# Side-chain swaps in a nanobody against ClpS

The starting design was a 123-residue nanobody (VHH) that sat against ClpS, the ATP-dependent Clp protease adapter protein of Nitrosomonas eutropha, using all three CDR loops and part of its framework. Every structure and binding effect described here is a model's prediction, and none is an experimental finding.

Target sequence: MAANNRNPESVIEKGKTRLTPPPLYKVILINDDFTPMDFVVKVLRHFFFMDEEMATRIMLKIHTEGAGICGTYPGDIAATKVQQVNEFSKQNQHPLMCVMEKE

Starting nanobody: QVQLQESGGGLVQPGGSLRLSCAASGFTSTLSIMNWVRQAPGEGREWVSSISQNGSDTYYADSVKGRFTIARDNVKNTLYLLMDSLKSDDTAVYYCARADVELGSTVPFRRSWGQGTQVTVSS

In silico complex, binder last:
């Protein structure tokens, strides 16, 4: 089962329609000057499904601007992305942190 | 601007303990990451530890894992580093660093550094 394929609002109660679209969240990587650039590229490719070219471009943007948006998702999906990336950084002993901010 | 002030450094013997503090003041965002970074004489800066906004994610360099503990108190806007089992190669200036994120603002990313506090471990 893909952990991020369910939208909770899409599976909520038959016969009840939500008129307000679900809030979206930006998922953001924060530059730290200590995480290797190739590790950032790996994160972008694996968790955000970017190809090498796009991942390199976004990594450079993060490096030069201090942060970069990696994607925009409903809240539960965004939170899952954040948790997965941060656990991966921790396991690899890099300070790279992922955060989310409501759009 | 965010202002950061470290304190708690000093001279200790090997095997000793210290608690570093870093008080944050000024304009902060609700989304921040805080770090400890150290610099030994004649060396580049070395990342030591990081902590997420709510304190739930803590990260450590391999060289300090199991000996150092990072914590933050968001009521006091204070970052801590509890250092146990200190070794001579822990001798360094320890800097507090902070990243504030607010993508809807005209300044979406801010990084702030403190002035540092000296830790010296010698017999």
């Amino acid at each position: 089962m893909a952990a991020n394929n369910r939208n909770p609002e899409s599976v909520i109660e038959k016969g009840k329609t939500r008129l307000t679209p679900p809030p979206l969240y930006k998922v953001i990587l924060i530059n730290d000057d200590f995480t290797p650039m190739d590790f950032v590229v790996k994160v972008l490719r694996h968790f955000f499904f970017m190809d090498e070219e796009m991942a390199t471009r976004i990594m450079l943007k993060i490096h030069t601007e201090g942060a970069g948006i990696c994607g925009t998702y409903p809240g539960d999906i965004a939170a899952t992305k954040v948790q997965q990336v941060n656990e991966f950084s921790k396991q690899n002993q890099h300070p790279l942190m992922c955060v989310m901010e409501k759009e | 601007q965010v202002q950061l002030q470290e304190s708690g450094g000093g001279l200790v013997q090997p095997g000793g303990s210290l608690r570093l503090s870093c008080a944050a003041s000024g304009f902060t965002s609700t989304l921040s990451i805080m770090n400890w970074v150290r610099q030994a004489p004649g060396e580049g800066r070395e990342w030591v530890s990081s902590i997420s906004q709510n304190g739930s994610d803590t990260y450590y360099a391999d060289s300090v894992k199991g000996r150092f503990t990072i914590a933050r108190d968001n009521v006091k806007n204070t970052l801590y580093l509890l250092m146990d089992s200190l070794k001579s190669d822990d001798t360094a200036v320890y800097y507090c660093a902070r990243a504030d994120v607010e993508l809807g603002s005209t300044v979406p990313f801010r990084r702030s550094w403190g002035q540092g506090t000296q830790v010296t471990v010698s017999s």

Residues are numbered sequentially along each chain, not by an antibody scheme, and all swaps were in the binder.

In CDR1, L31 rested on the target's V99, while I33 covered the target's I30, M97 and V99. CDR2 faced a helix, with D57 forming a salt bridge to ClpS K90, and Y59 hydrogen-bonding to ClpS N86 while lying against its K90 and M97. In CDR3, V101 met ClpS I30, L103 reached ClpS I28, I69 and E101, and F109 lay over ClpS I30, G66 and A67. R111 hydrogen-bonded to the backbone of the target's N31. From the framework, V37, R45 and W47 gathered around ClpS F34, and D62 hydrogen-bonded to ClpS Q93. This design was the first baseline, the best so far against which each new design was judged.

## Design 1: S52→D + A99→I + F109→V

S52→D + A99→I + F109→V tied with the baseline in predicted binding. The smaller V109 kept ClpS G66 and A67 but no longer reached its I30, which the binder's enlarged I99 now met, so one hydrophobic contact may have replaced another. D52, like the serine, only grazed ClpS M97. The binder's I33, R45 and L103 lost the target's V99, F34 and I69, respectively. The baseline stayed.

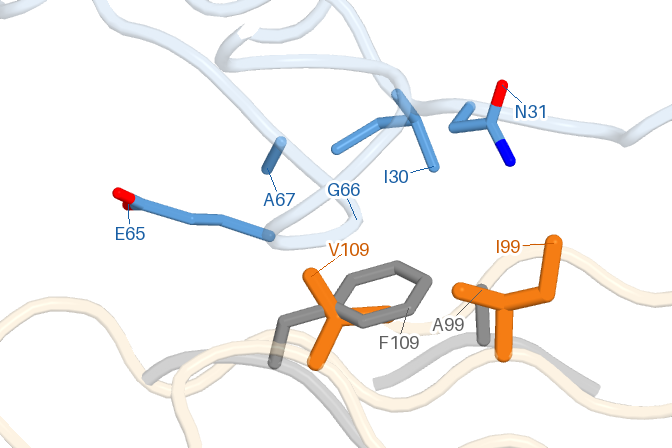
F109→V and A99→I near ClpS I30, G66 and A67, with old side chains gray, new ones orange and target residues blue. These views use one predicted model apiece and draw its polar contacts as dashes; the description keeps to bonds found in a majority of the models.

## Design 2: L31→N

The binder bearing L31→N was predicted to underperform the baseline by a wide margin. Leucine had rested on ClpS V99, whereas with asparagine the binder could not be placed reliably. A polar amide is probably a poor partner for that valine, though there were no trustworthy new contacts to inspect. L31 was retained.

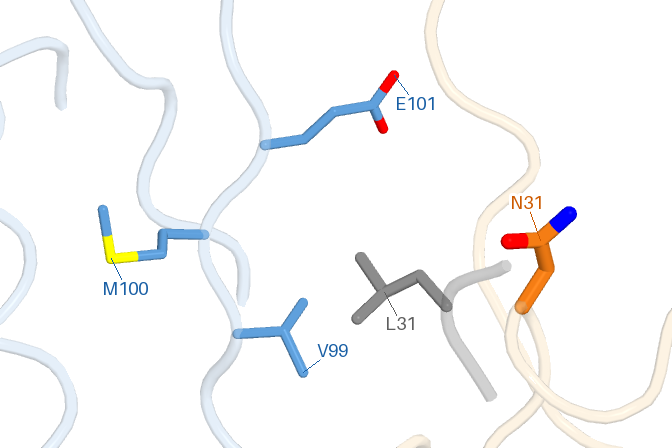
L31→N beside ClpS V99, M100 and E101.

## Design 3: S52→D + F109→V + R111→K

After S52→D + F109→V + R111→K, the binder showed a slight gain in computed affinity. Where arginine had bonded to the backbone of ClpS N31, lysine formed a salt bridge with ClpS D33. V109 touched only the target's G66, D52 still grazed the target's M97, and I33, R45 and L103 shed the same contacts as in design 1. The new charge pair is a plausible source of the gain, but lysine was not tested alone. All three swaps entered the baseline.

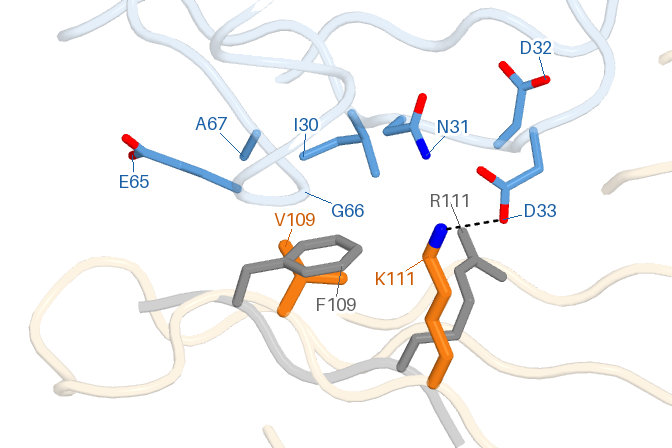
F109→V and R111→K with ClpS I30, N31, D33 and G66.

## Design 4: D57→N + L103→F + K111→R

D57→N + L103→F + K111→R gave what was expected to be a far poorer binder. Neutral N57 lost the salt bridge to ClpS K90 and found no lasting replacement. F103 kept ClpS I28 and E101, and R111 kept the bridge to ClpS D33. Despite some gains elsewhere, W47 came off the target's F34 and V101 off its I30. These losses may have added up, but the blame cannot be assigned to one swap. None was kept.

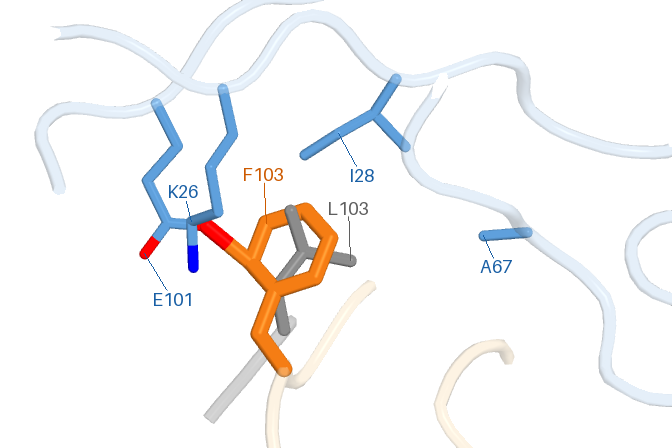
L103→F near ClpS K26, I28 and E101.

## Design 5: K111→H

K111→H was a predicted regression from the baseline. The salt bridge to ClpS D33 disappeared, and histidine merely brushed ClpS N31. Being shorter than lysine and mostly uncharged at neutral pH, it probably served this acidic loop poorly. New hydrogen bonds from D57 and Y59 to the target's N86 did not make up the difference, and K111 stayed.

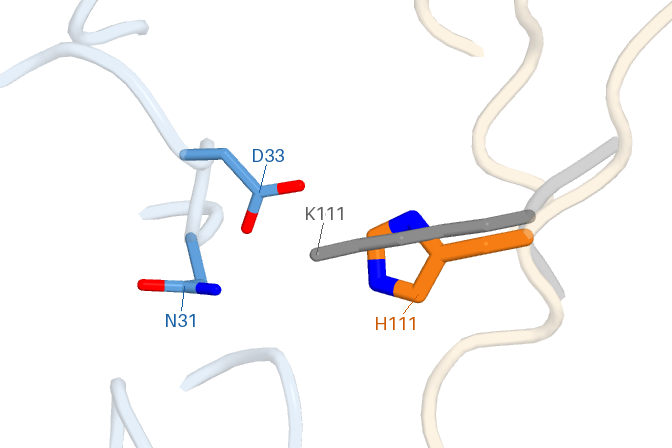
K111→H beside ClpS N31 and D33.

## Design 6: D52→S + N54→D + K111→R

D52→S + N54→D + K111→R seemed to diminish predicted affinity, though with some doubt. S52 settled against ClpS M97, and position 54 had no stable partner before or after. R111 turned to the target's N31, giving up the bridge to its D33. That may have cost something, although arginine had made the bridge in design 4 and so was capable of it. The baseline was unchanged.

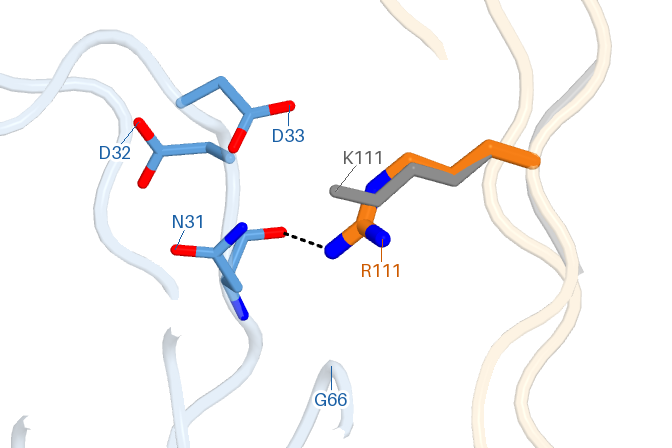
K111→R near ClpS N31, D32 and D33.

## Design 7: S50→D + Y59→W + V109→H

With S50→D + Y59→W + V109→H, the advantage in modelled binding went to the baseline. W59 hydrogen-bonded to the backbone of ClpS H94, and H109 to that of ClpS G66. However, W47 lost the target's Q93 and H94, and V101 lost its I30. D50 only skimmed ClpS P95 and M97, as serine had, but now put a charge beside those nonpolar residues, which may have been costly. The swaps were discarded together.

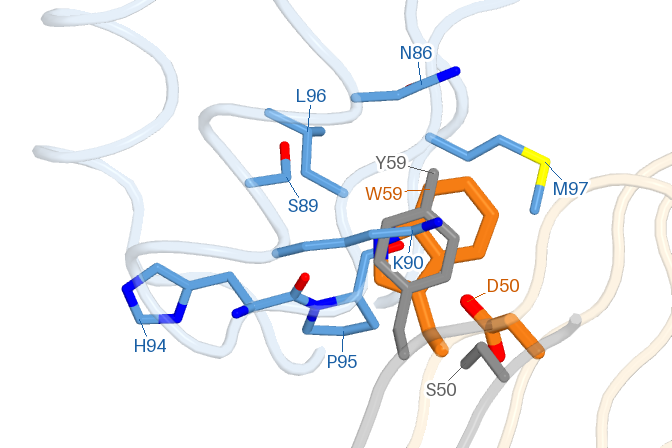
Y59→W and S50→D with ClpS N86, K90, H94, P95 and M97.

## Design 8: I33→F

The binder bearing I33→F underperformed the baseline in the prediction. Phenylalanine met the same target residues as isoleucine, I30 and M97. Elsewhere, N35 gained ClpS F34, but W47 lost ClpS H94 and D57 came close to the like-charged ClpS E87. The larger ring may have nudged the binder into a less favorable position. I33 was retained.

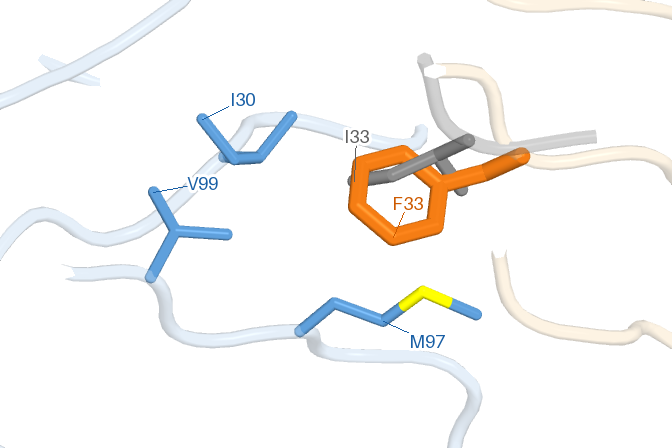
I33→F beside ClpS I30, M97 and V99.

## Design 9: Y59→Q

After Y59→Q, the binder showed a loss in computed affinity. Tyrosine had lain against ClpS S89, K90 and M97. Glutamine gained the target's P95 and a hydrogen bond to its L96 backbone, but let go of its K90. The binder's D57 also lost its salt bridge, and V37 left ClpS F34. A slim polar side chain probably covered this patch less well than the ring, and Y59 stayed.

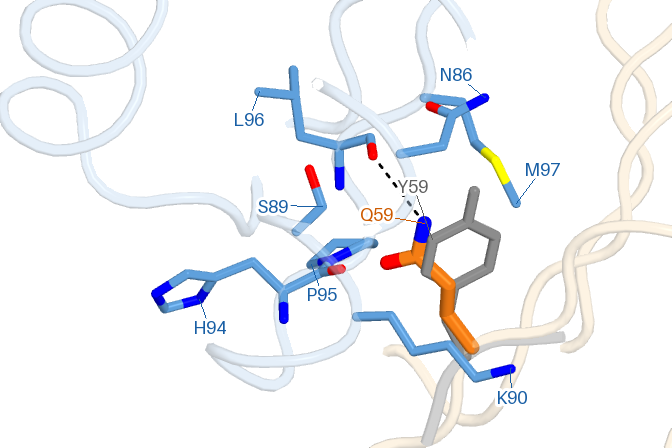
Y59→Q among ClpS S89, K90, P95, L96 and M97.

## Design 10: V101→F

V101→F was expected to make a poorer binder. Both side chains sat on ClpS I30, and the variant even added hydrogen bonds from Y59 to ClpS N86 and from the G104 backbone to ClpS E101. The contacts do not explain the decline. Valine was kept.

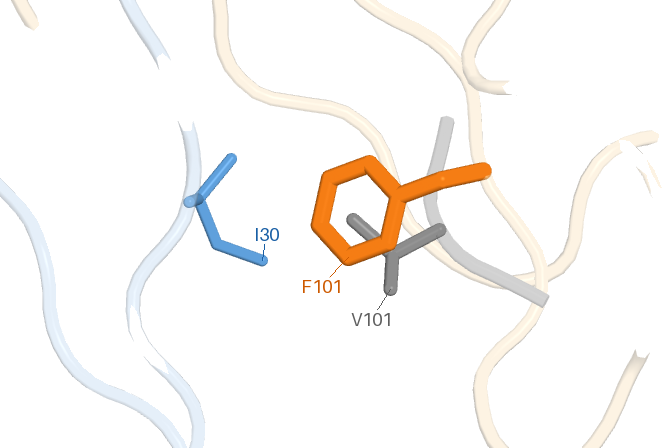
V101→F next to ClpS I30.

## Design 11: D57→T

D57→T was a slight predicted improvement on the baseline. Threonine gave up the salt bridge to ClpS K90, instead hydrogen-bonding to the target's N86 and nestling against its N86 and M97. Nearby, Y59 gained hydrogen bonds to ClpS N86 and D52 closed onto ClpS M97, although W47 and L103 lost some contacts.

Threonine offers both a hydroxyl and a methyl group, which appears to suit a spot between an amide and a methionine. Asparagine in design 4 had surrendered the same bridge without finding another partner. T57 joined the baseline.

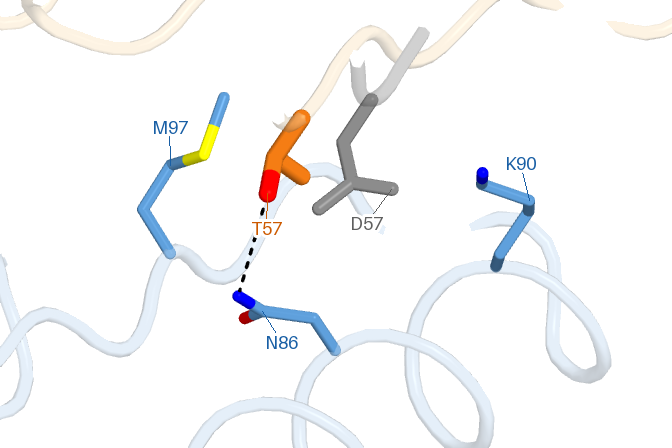
D57→T with ClpS N86, K90 and M97.

## Design 12: Y59→W

Y59→W seemed to diminish modelled affinity sharply. Tyrosine had hydrogen-bonded to the side chain of ClpS N86 and to the backbones of ClpS N86 and L96. Tryptophan exchanged this network for a bond to the target's H94 backbone, and neighboring T57 no longer lay snugly on ClpS N86 and M97. The indole was probably too bulky to share the site with it. The swap was dropped.

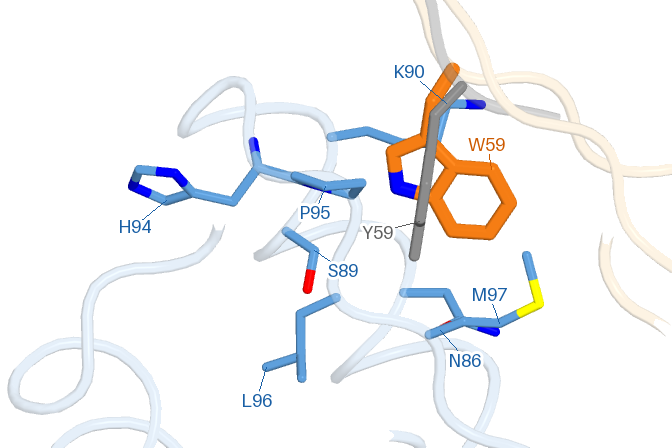
Y59→W among ClpS N86, H94, L96 and M97.

## Design 13: S29→G

Against S29→G, the baseline held a large advantage in predicted binding. Neither residue made lasting contact with the target, yet nearby L31 came off ClpS V99, T57 left ClpS M97, and Y59 lost its bond to the ClpS N86 backbone. Glycine allows more backbone freedom and may have loosened CDR1, a cost that new CDR3 contacts with the target's E101 did not offset. S29 stayed.

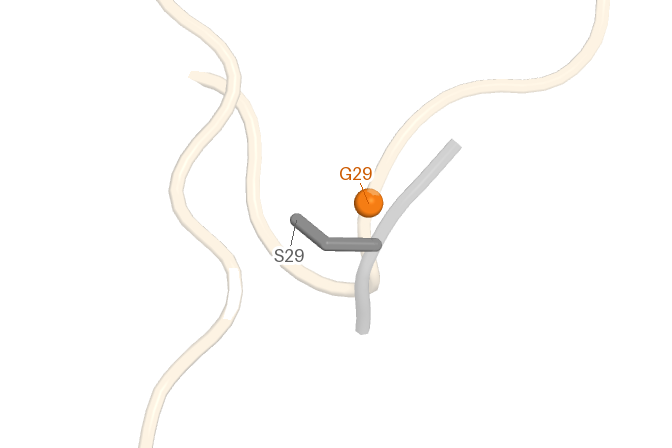
S29→G, with no target residue near enough to be drawn.

## Design 14: T57→Q + T58→I + P108→T

The binder bearing T57→Q + T58→I + P108→T was predicted to underperform the baseline. Q57 still touched ClpS N86 but lost the hydrogen bond to it and the contact with ClpS M97. Position 58 grazed ClpS K90 either way, and T108 lost proline's faint touch on ClpS E65. Y59 also lost its bond to the target's L96 backbone. Disturbance around position 57 is one possible cause. The set was not adopted.

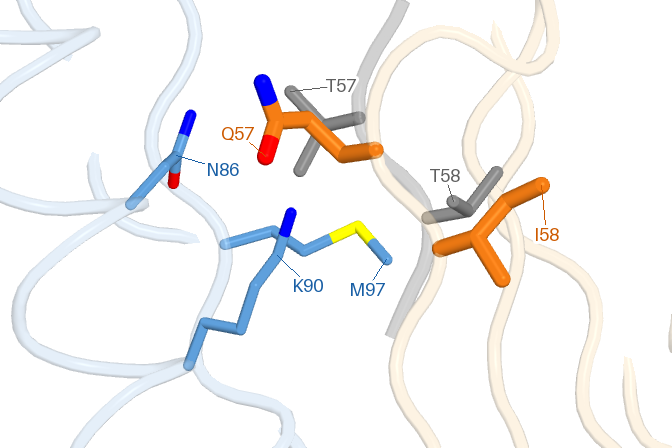
T57→Q and T58→I near ClpS N86, K90 and M97.

## Design 15: V109→S

After V109→S, the binder showed a probable loss in computed affinity. Valine had rested on ClpS G66 and A67. Serine lost the alanine but hydrogen-bonded to the target's backbone at E65 and G66. Other CDR3 contacts shifted, with gains at ClpS E101 and I69, while V101 left ClpS I30 and L103 left ClpS I28. The new bonds may not have repaid those hydrophobic losses, and V109 remained.

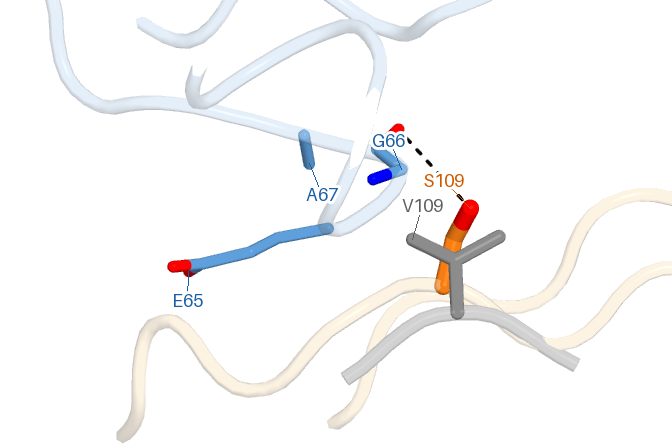
V109→S beside ClpS E65, G66 and A67.

## Design 16: T58→I

T58→I alone gave what was expected to be a better binder. Isoleucine, like threonine, only brushed ClpS K90, so the contacts leave the gain unexplained. The same swap had been part of design 14, which shows how a useful change can be hidden by its companions. I58 was carried into the baseline.

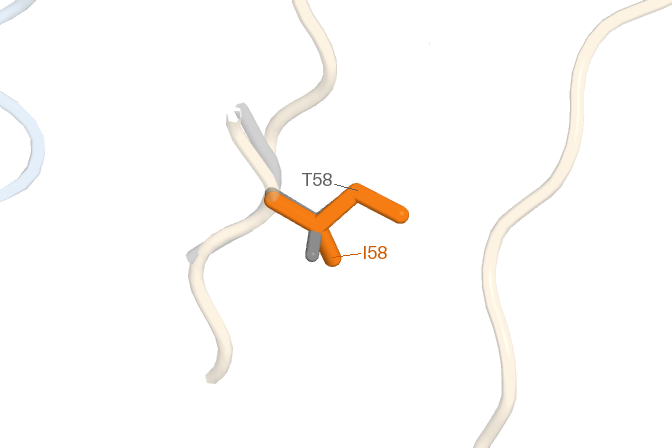
T58→I, with no target residue within drawing range.

## Design 17: Y59→M

Y59→M brought essentially no predicted change from the baseline. Methionine lost tyrosine's hydrogen bonds but lay against ClpS N86, K90, P95, L96 and M97, while D52, V101 and P108 lost contacts elsewhere. Set beside the glutamine and tryptophan results, this suggests that well-fitted, largely nonpolar coverage mattered more here than particular hydrogen bonds. Y59 stayed.

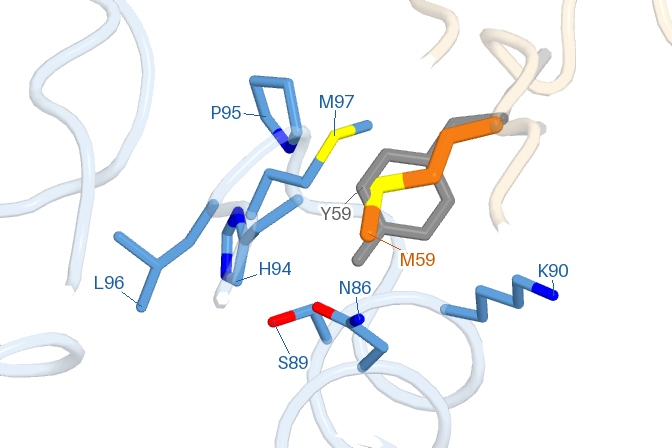
Y59→M among ClpS N86, K90, P95, L96 and M97.

## Design 18: L103→F

L103→F seemed to leave modelled affinity intact. The ring kept leucine's contacts with ClpS I28 and I69 but not with its K26, and V101 slipped off ClpS I30. The target's I28 and I69 apparently accepted either hydrophobic side chain. With no gain, leucine was retained.

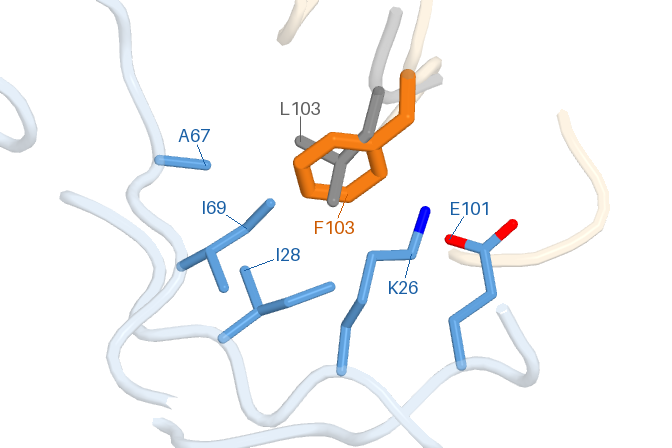
L103→F near ClpS K26, I28 and I69.

## Design 19: D52→N + E102→T + L103→F

With D52→N + E102→T + L103→F, the predicted advantage went to the baseline. N52 kept ClpS M97, and T102 brushed ClpS E101 where glutamate had had no stable partner. F103 left the target's K26, I28 and I69 and only grazed its E101. S105 picked up ClpS I28, but T57 lost its hydrogen bond to ClpS N86. Since L103→F alone had been neutral, the other swaps or the combination probably caused the decline. None was kept.

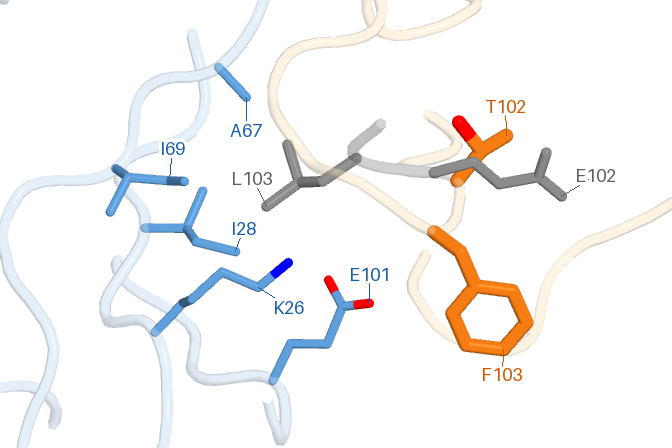
L103→F and E102→T with ClpS K26, I28, I69 and E101.

## The final design

Design 16 was the best overall, carrying S52→D + D57→T + T58→I + F109→V + R111→K. It was predicted to bind far better than the starting nanobody, and its interface was modelled with confidence.

Final sequence: QVQLQESGGGLVQPGGSLRLSCAASGFTSTLSIMNWVRQAPGEGREWVSSIDQNGSTIYYADSVKGRFTIARDNVKNTLYLLMDSLKSDDTAVYYCARADVELGSTVPVRKSWGQGTQVTVSS

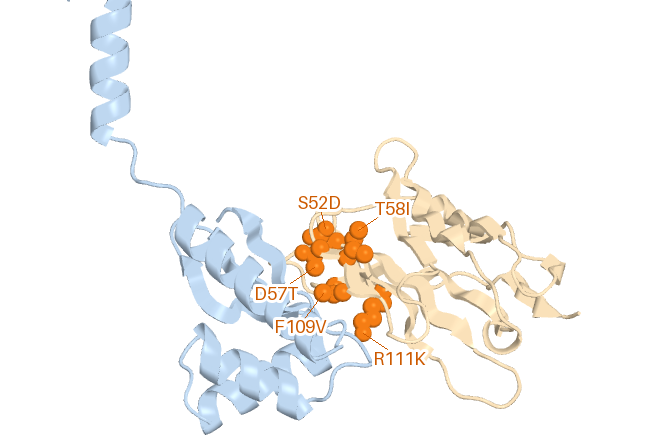
The final complex, with ClpS pale blue, the nanobody pale orange and side chains that differ from the start as orange spheres.

## What ClpS wants from a binder

The predictions favor moderately sized hydrophobic side chains over the target's I28, I30, I69, M97 and V99, supplied by the binder's L31, I33, V101 and L103. Phenylalanine was tolerated at 103. Framework V37 and W47 covered ClpS F34, though neither was varied.

In CDR2, they favor threonine at 57, reaching ClpS N86 and M97, and tyrosine or methionine at 59, spanning the target's helix and its P95–M97 loop. Isoleucine was preferred at 58 for reasons the contacts do not reveal. In CDR3, they favor lysine at 111 opposite ClpS D33 and, less certainly, valine over serine at 109.

They disfavor asparagine at binder position 31, phenylalanine at 33 or 101, tryptophan or glutamine at 59, histidine at 111, and glycine at 29, even though that position had no lasting target contact. Several designs gained hydrogen bonds and still fell behind, so the predictions favor preserving the fit of the whole interface over adding a bond in one place.